The target is a STAS/SEC14 domain-containing protein from Desulfovibrionaceae.

Target sequence: MAYTQIFTSKNEYLLCITDGVVDDAETFIEWALKLVAKAREARRTRILVDNRTLRLDLSPLDIITFANFLEDQGTAKLGLRLAVLSNPHNPETSRLVETALVNRSASYRSFRSQQEAQEWLLGEPLLSE

Starting nanobody, numbered sequentially along the chain: QWQLVESGGGLVQAGGSLRLSCTASGFNFIIHNFGWYRQTAGNEREWVAFIPIVGPPKYADSVKGRFTISRDNAKNTVYLQMNSLKPEDTAVYYCAAGLGARPDGMNYWGQGTPVTVSS

All structures and effects on binding described here are computed, and none has been tested experimentally.

## Design 1: A101→S

Calculations indicate that A101→S is neutral toward complex formation. In the binder's CDR3, alanine packs against target D72 and Q73 and makes a backbone hydrogen bond to D72. Serine still bonds to D72 but loses the packing, while binder I30 gains contact with target K34. These shifts may cancel, and the starting nanobody remains the baseline.

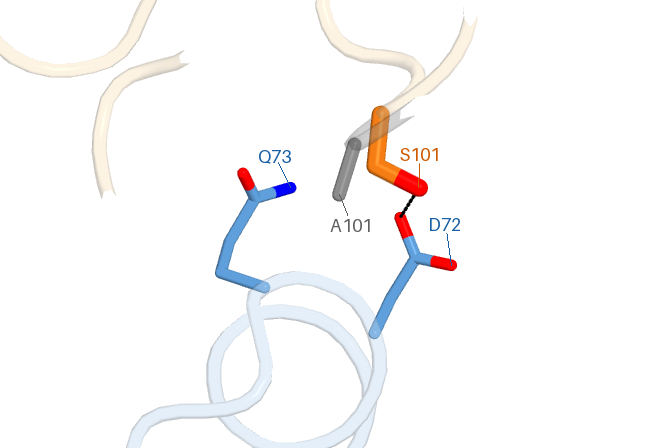
A101→S beside target D72 and Q73, with the old side chain gray, the new one orange and target residues blue. Dashes in these pictures mark polar contacts in a single prediction; the description keeps to bonds found in a majority of the models.

## Design 2: I31→K

Predicted binding after I31→K is far worse than the baseline's. This CDR1 isoleucine lies against E26, I29, E30 and L33 on a target helix. The lysine variant cannot be placed reliably, plausibly because a charge is costly to bury beside target I29 and L33. Isoleucine stays.

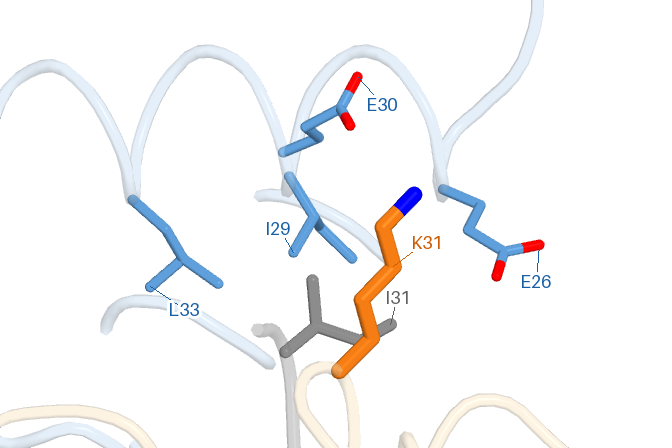
I31→K with target E26, I29, E30 and L33.

## Design 3: N28→S/I53→L

Modeling places N28→S/I53→L level with the baseline. In CDR1, asparagine hydrogen-bonds to target E26 and E30, whereas the shorter serine reaches only E30. In CDR2, leucine preserves contact with target L33 and F69 and adds Q73. Elsewhere, binder I30 meets target K34 and binder A101 lets go of target D72. Gains and losses appear to balance, and neither change is kept.

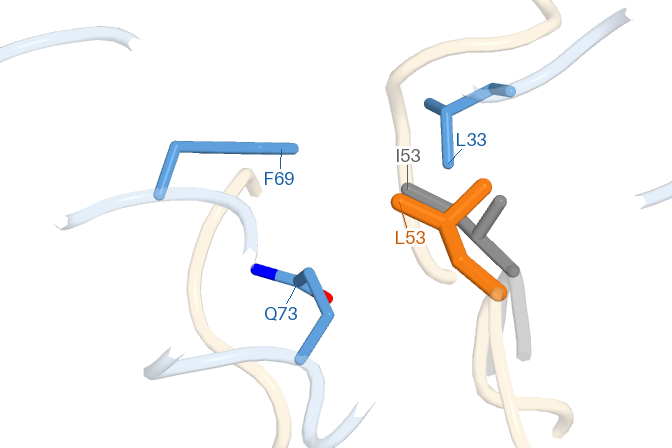
I53→L with target L33, F69 and Q73.

## Design 4: I53→L/G100→R

The computed effect of I53→L/G100→R on binding is favorable. Leucine again adds target Q73 to its contacts with L33 and F69. The CDR3 arginine only grazes target D72, and binder A101 stops packing there. A better leucine fit or attraction between arginine and aspartate could contribute, but neither is tested alone. Both changes enter the baseline.

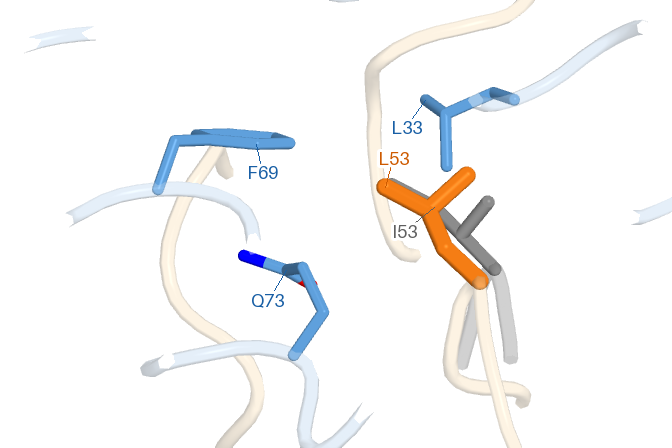
I53→L beside target L33, F69 and Q73.

## Design 5: N28→I/G55→T/R100→Y

N28→I/G55→T/R100→Y is expected to give a far worse binder. No dependable complex emerges to show why. Isoleucine cannot reproduce asparagine's side-chain hydrogen bond to target E26, threonine adds bulk in CDR2 near target R40, and tyrosine removes a positive charge near target D72. Any of these could matter, and all are dropped.

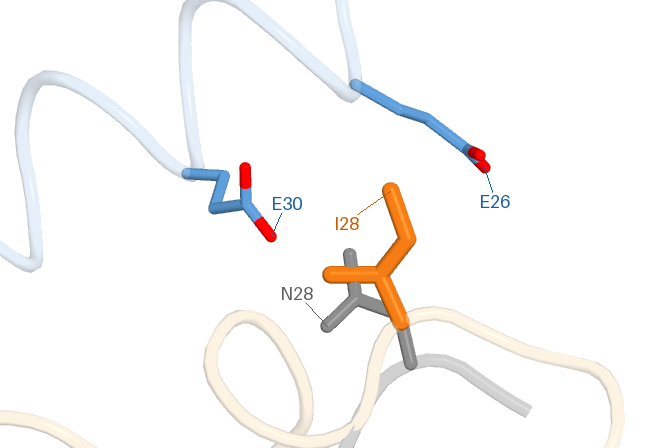
N28→I with target E26 and E30.

## Design 6: I31→F/L53→N

Calculations indicate that I31→F/L53→N strongly disfavors complex formation. Both original side chains touch target L33, with binder I31 also covering target I29 and binder L53 covering target F69. The variant's placement is uncertain. Phenylalanine may crowd the helix, or polar asparagine may suit this greasy surface poorly. The baseline stands.

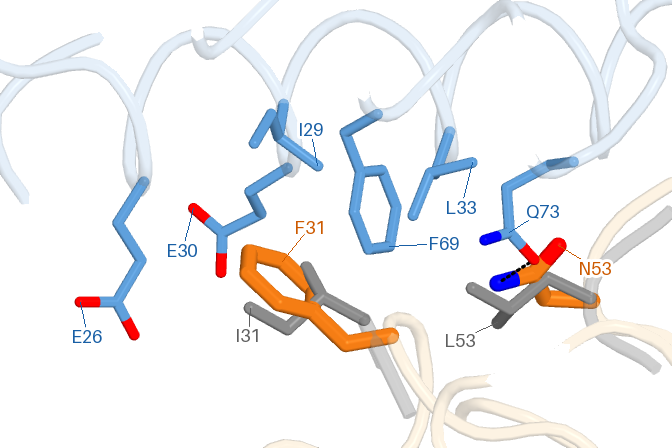
I31→F/L53→N with target E26, I29, E30, L33, F69 and Q73.

## Design 7: A101→Y

Modeled binding after A101→Y is far worse than the baseline's. Alanine sits against target Q73 with a backbone hydrogen bond to D72, while tyrosine yields no trustworthy arrangement. Since serine was tolerated, limited room for a large ring is a reasonable explanation. Alanine is retained.

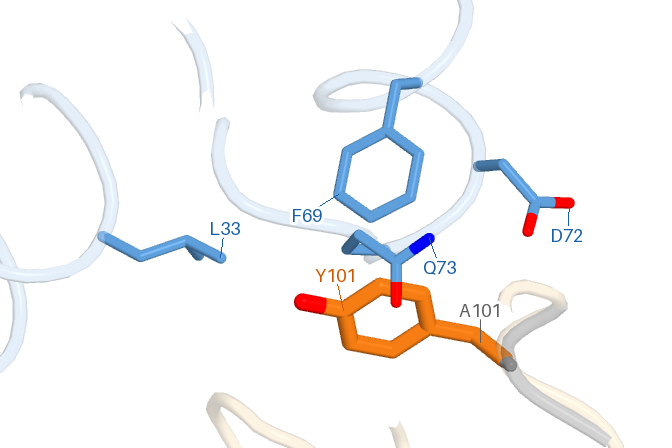
A101→Y laid onto the earlier design's pose, with target L33, F69, D72 and Q73.

## Design 8: I30→F

Prediction puts I30→F above the baseline. This CDR1 isoleucine only brushes target E30, L33 and K34, whereas phenylalanine rests against all three. Its broad ring probably covers the leucine and the carbon stems of the charged residues more fully. The change is carried forward.

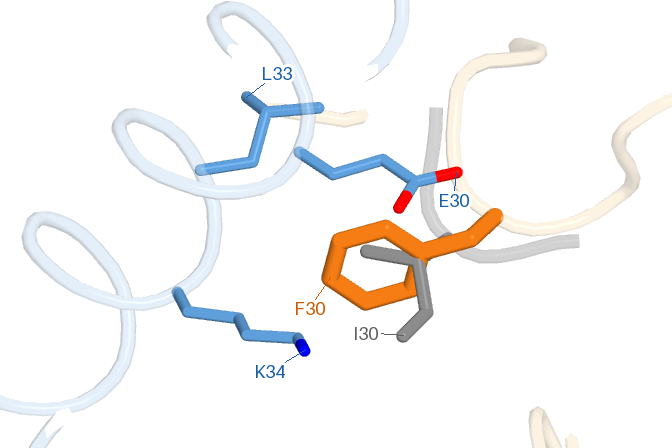
I30→F with target E30, L33 and K34.

## Design 9: G55→L

The predicted effect of G55→L on binding is favorable. Glycine offers only a glancing contact with target R40, while leucine reaches from CDR2 to target K77. Lysine has a long nonpolar stretch below its charged tip, which likely provides the packing surface. Leucine joins the baseline.

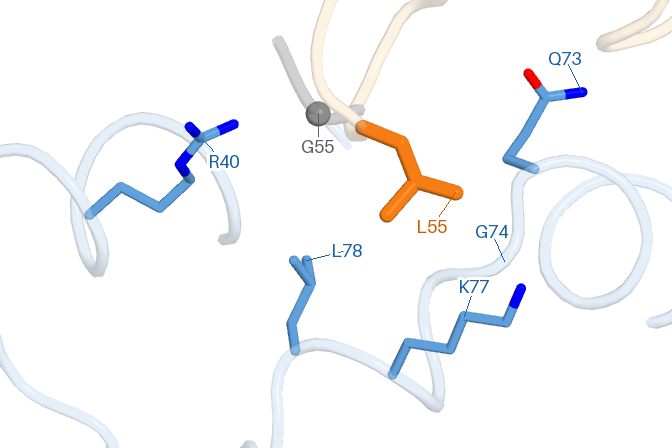
G55→L with target R40, Q73, G74, K77 and L78.

## Design 10: P56→E

P56→E is expected to be a neutral change. The CDR2 proline has no persistent partner, and glutamate forms a salt bridge with target R40. The attraction may only repay the cost of displacing water or losing proline's rigidity, so a new contact need not mean a gain. Proline stays.

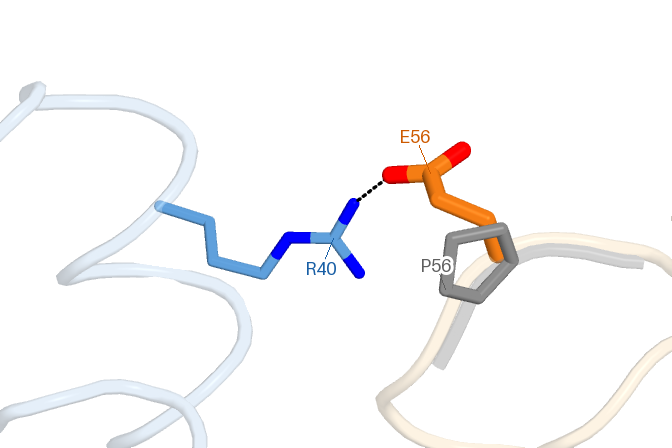
P56→E with target R40.

## Design 11: N28→F/I31→L

Calculations indicate that N28→F/I31→L strongly disfavors complex formation. Phenylalanine forfeits the hydrogen bonds to target E26 and E30 and finds no lasting replacement. Leucine keeps target I29 but trades E26 and L33 for F69.

Although binder L53 gains target Q73, binder F30 loses target L33 and K34, and binder L99 loses target F69. The pair seems to unsettle its neighbors too, and is discarded.

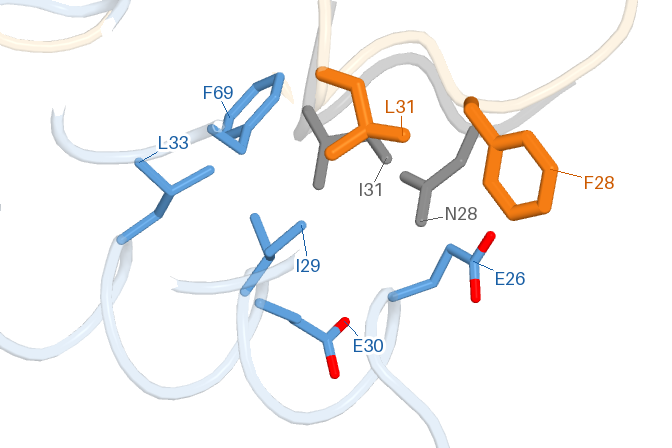
N28→F/I31→L with target E26, I29, E30, L33 and F69.

## Design 12: D104→Y

Computed binding after D104→Y is on par with the baseline's. Neither residue at this CDR3 position consistently touches the target, which probably explains the indifference. Aspartate remains.

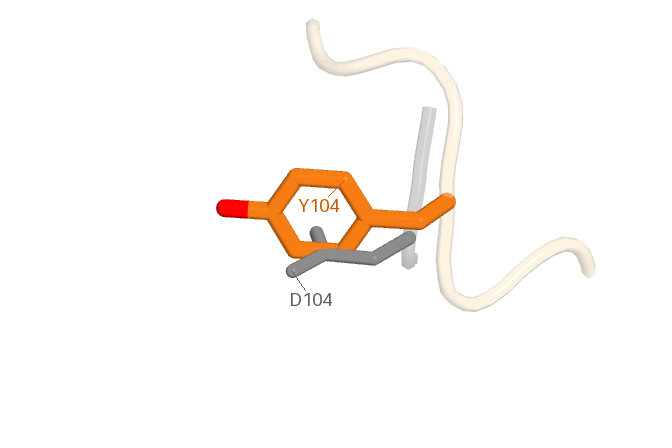
D104→Y, with no target residue close enough to draw.

## Design 13: F30→L/P56→E/L99→K

Modeling places F30→L/P56→E/L99→K level with the baseline. Glutamate again pairs with target R40. In CDR3, lysine adds a salt bridge to target E26 while preserving the packing against F69 and the backbone hydrogen bond to Q73. However, the smaller binder L30 holds only target E30, giving up L33 and K34. Lost packing may offset any electrostatic gain, and none of the changes is adopted.

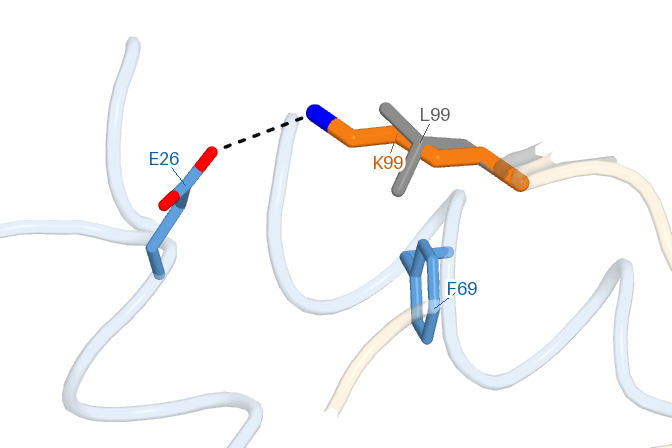
L99→K with target E26 and F69.

## Design 14: N28→I/L55→N/L99→T

The modeled effect of N28→I/L55→N/L99→T on binding is severely detrimental. Isoleucine touches target E26 but lacks the hydrogen bonds to E26 and E30. Asparagine exchanges packing against target K77 for a hydrogen bond to the Q73 backbone. Threonine retains the backbone bond to target Q73 but loses F69.

Binder F30 also parts from target K34, and binder I31 from target E26 and L33. The losses are too widespread to pin on one change, and the baseline holds.

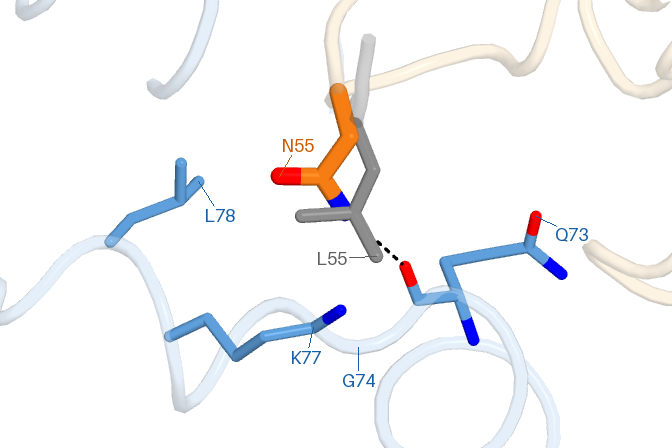
L55→N with target Q73, G74, K77 and L78.

## Design 15: F34→M/R102→S/G105→A

F34→M/R102→S/G105→A is expected to give a better binder. Position 34 in CDR1 and positions 102 and 105 in CDR3 have no stable target partners before or after, so contacts do not explain the result. An effect on loop shape is possible. All three changes enter the baseline.

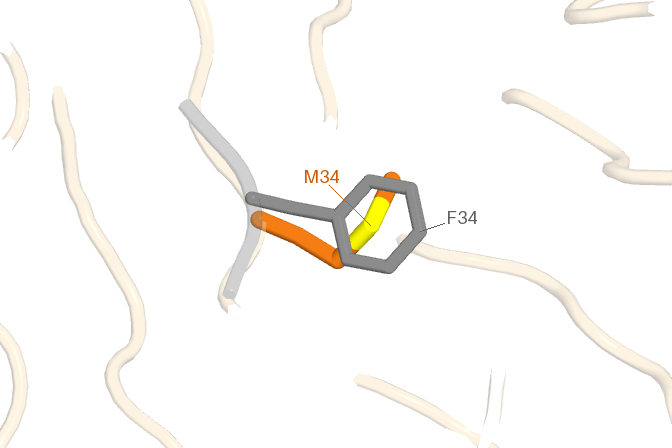
F34→M, with no target residue near enough to show.

## Design 16: F30→E

Calculations indicate that F30→E disfavors complex formation. The ring lies against target E30, L33 and K34, whereas glutamate merely skims L33 and K34 and forms no salt bridge. Lost packing is the likely cost, perhaps compounded by repulsion from the target's own E30. Phenylalanine stays.

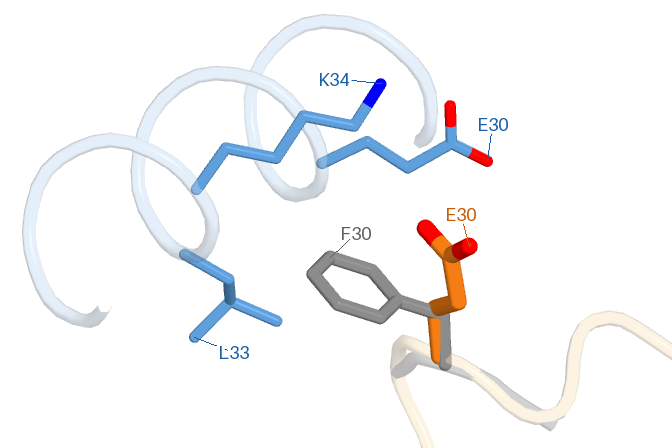
Binder F30→E with target E30, L33 and K34.

## What the predictions favor

Design 15 is the best overall and is predicted to bind far better than the start, with a confidently modeled interface. It carries I30→F/F34→M/I53→L/G55→L/G100→R/R102→S/G105→A.

Final sequence: QWQLVESGGGLVQAGGSLRLSCTASGFNFFIHNMGWYRQTAGNEREWVAFIPLVLPPKYADSVKGRFTISRDNAKNTVYLQMNSLKPEDTAVYYCAAGLRASPDAMNYWGQGTPVTVSS

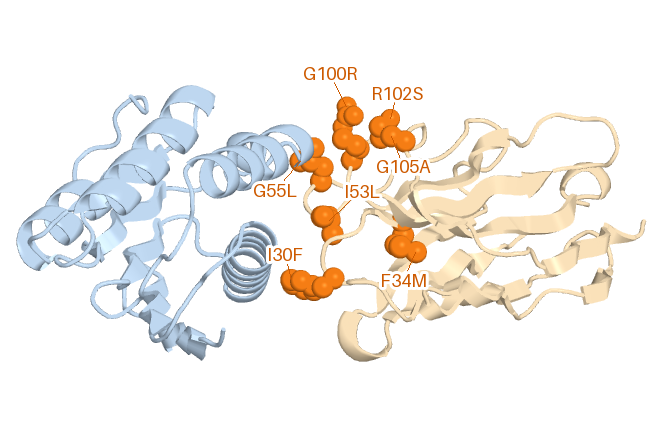
The final complex, with the target pale blue, the binder pale orange and side chains that differ from the start as orange spheres.

The predictions favor nonpolar coverage of the target's helices. Binder I31 covers target E26, I29 and L33, binder L53 covers target L33 and F69, and binder L99 also meets F69. The clearest individual gains come from an aromatic ring at binder position 30, against target E30, L33 and K34, and a leucine at binder position 55, against target K77.

Polar contacts surround this packing. Binder N28 hydrogen-bonds to target E26 and E30, and binder N33 to target Q73. Binder V54, L99 and A101 make backbone hydrogen bonds to target R40, Q73 and D72, respectively. In the final model, binder R100 also forms a salt bridge with target D72.

The models favor keeping binder position 101 small, position 31 as isoleucine and position 28 able to hydrogen-bond, though the evidence at 28 comes only from combined changes. They disfavor lysine at 31, glutamate at 30 and tyrosine at 101, and show no net benefit from adding salt bridges while giving up packing.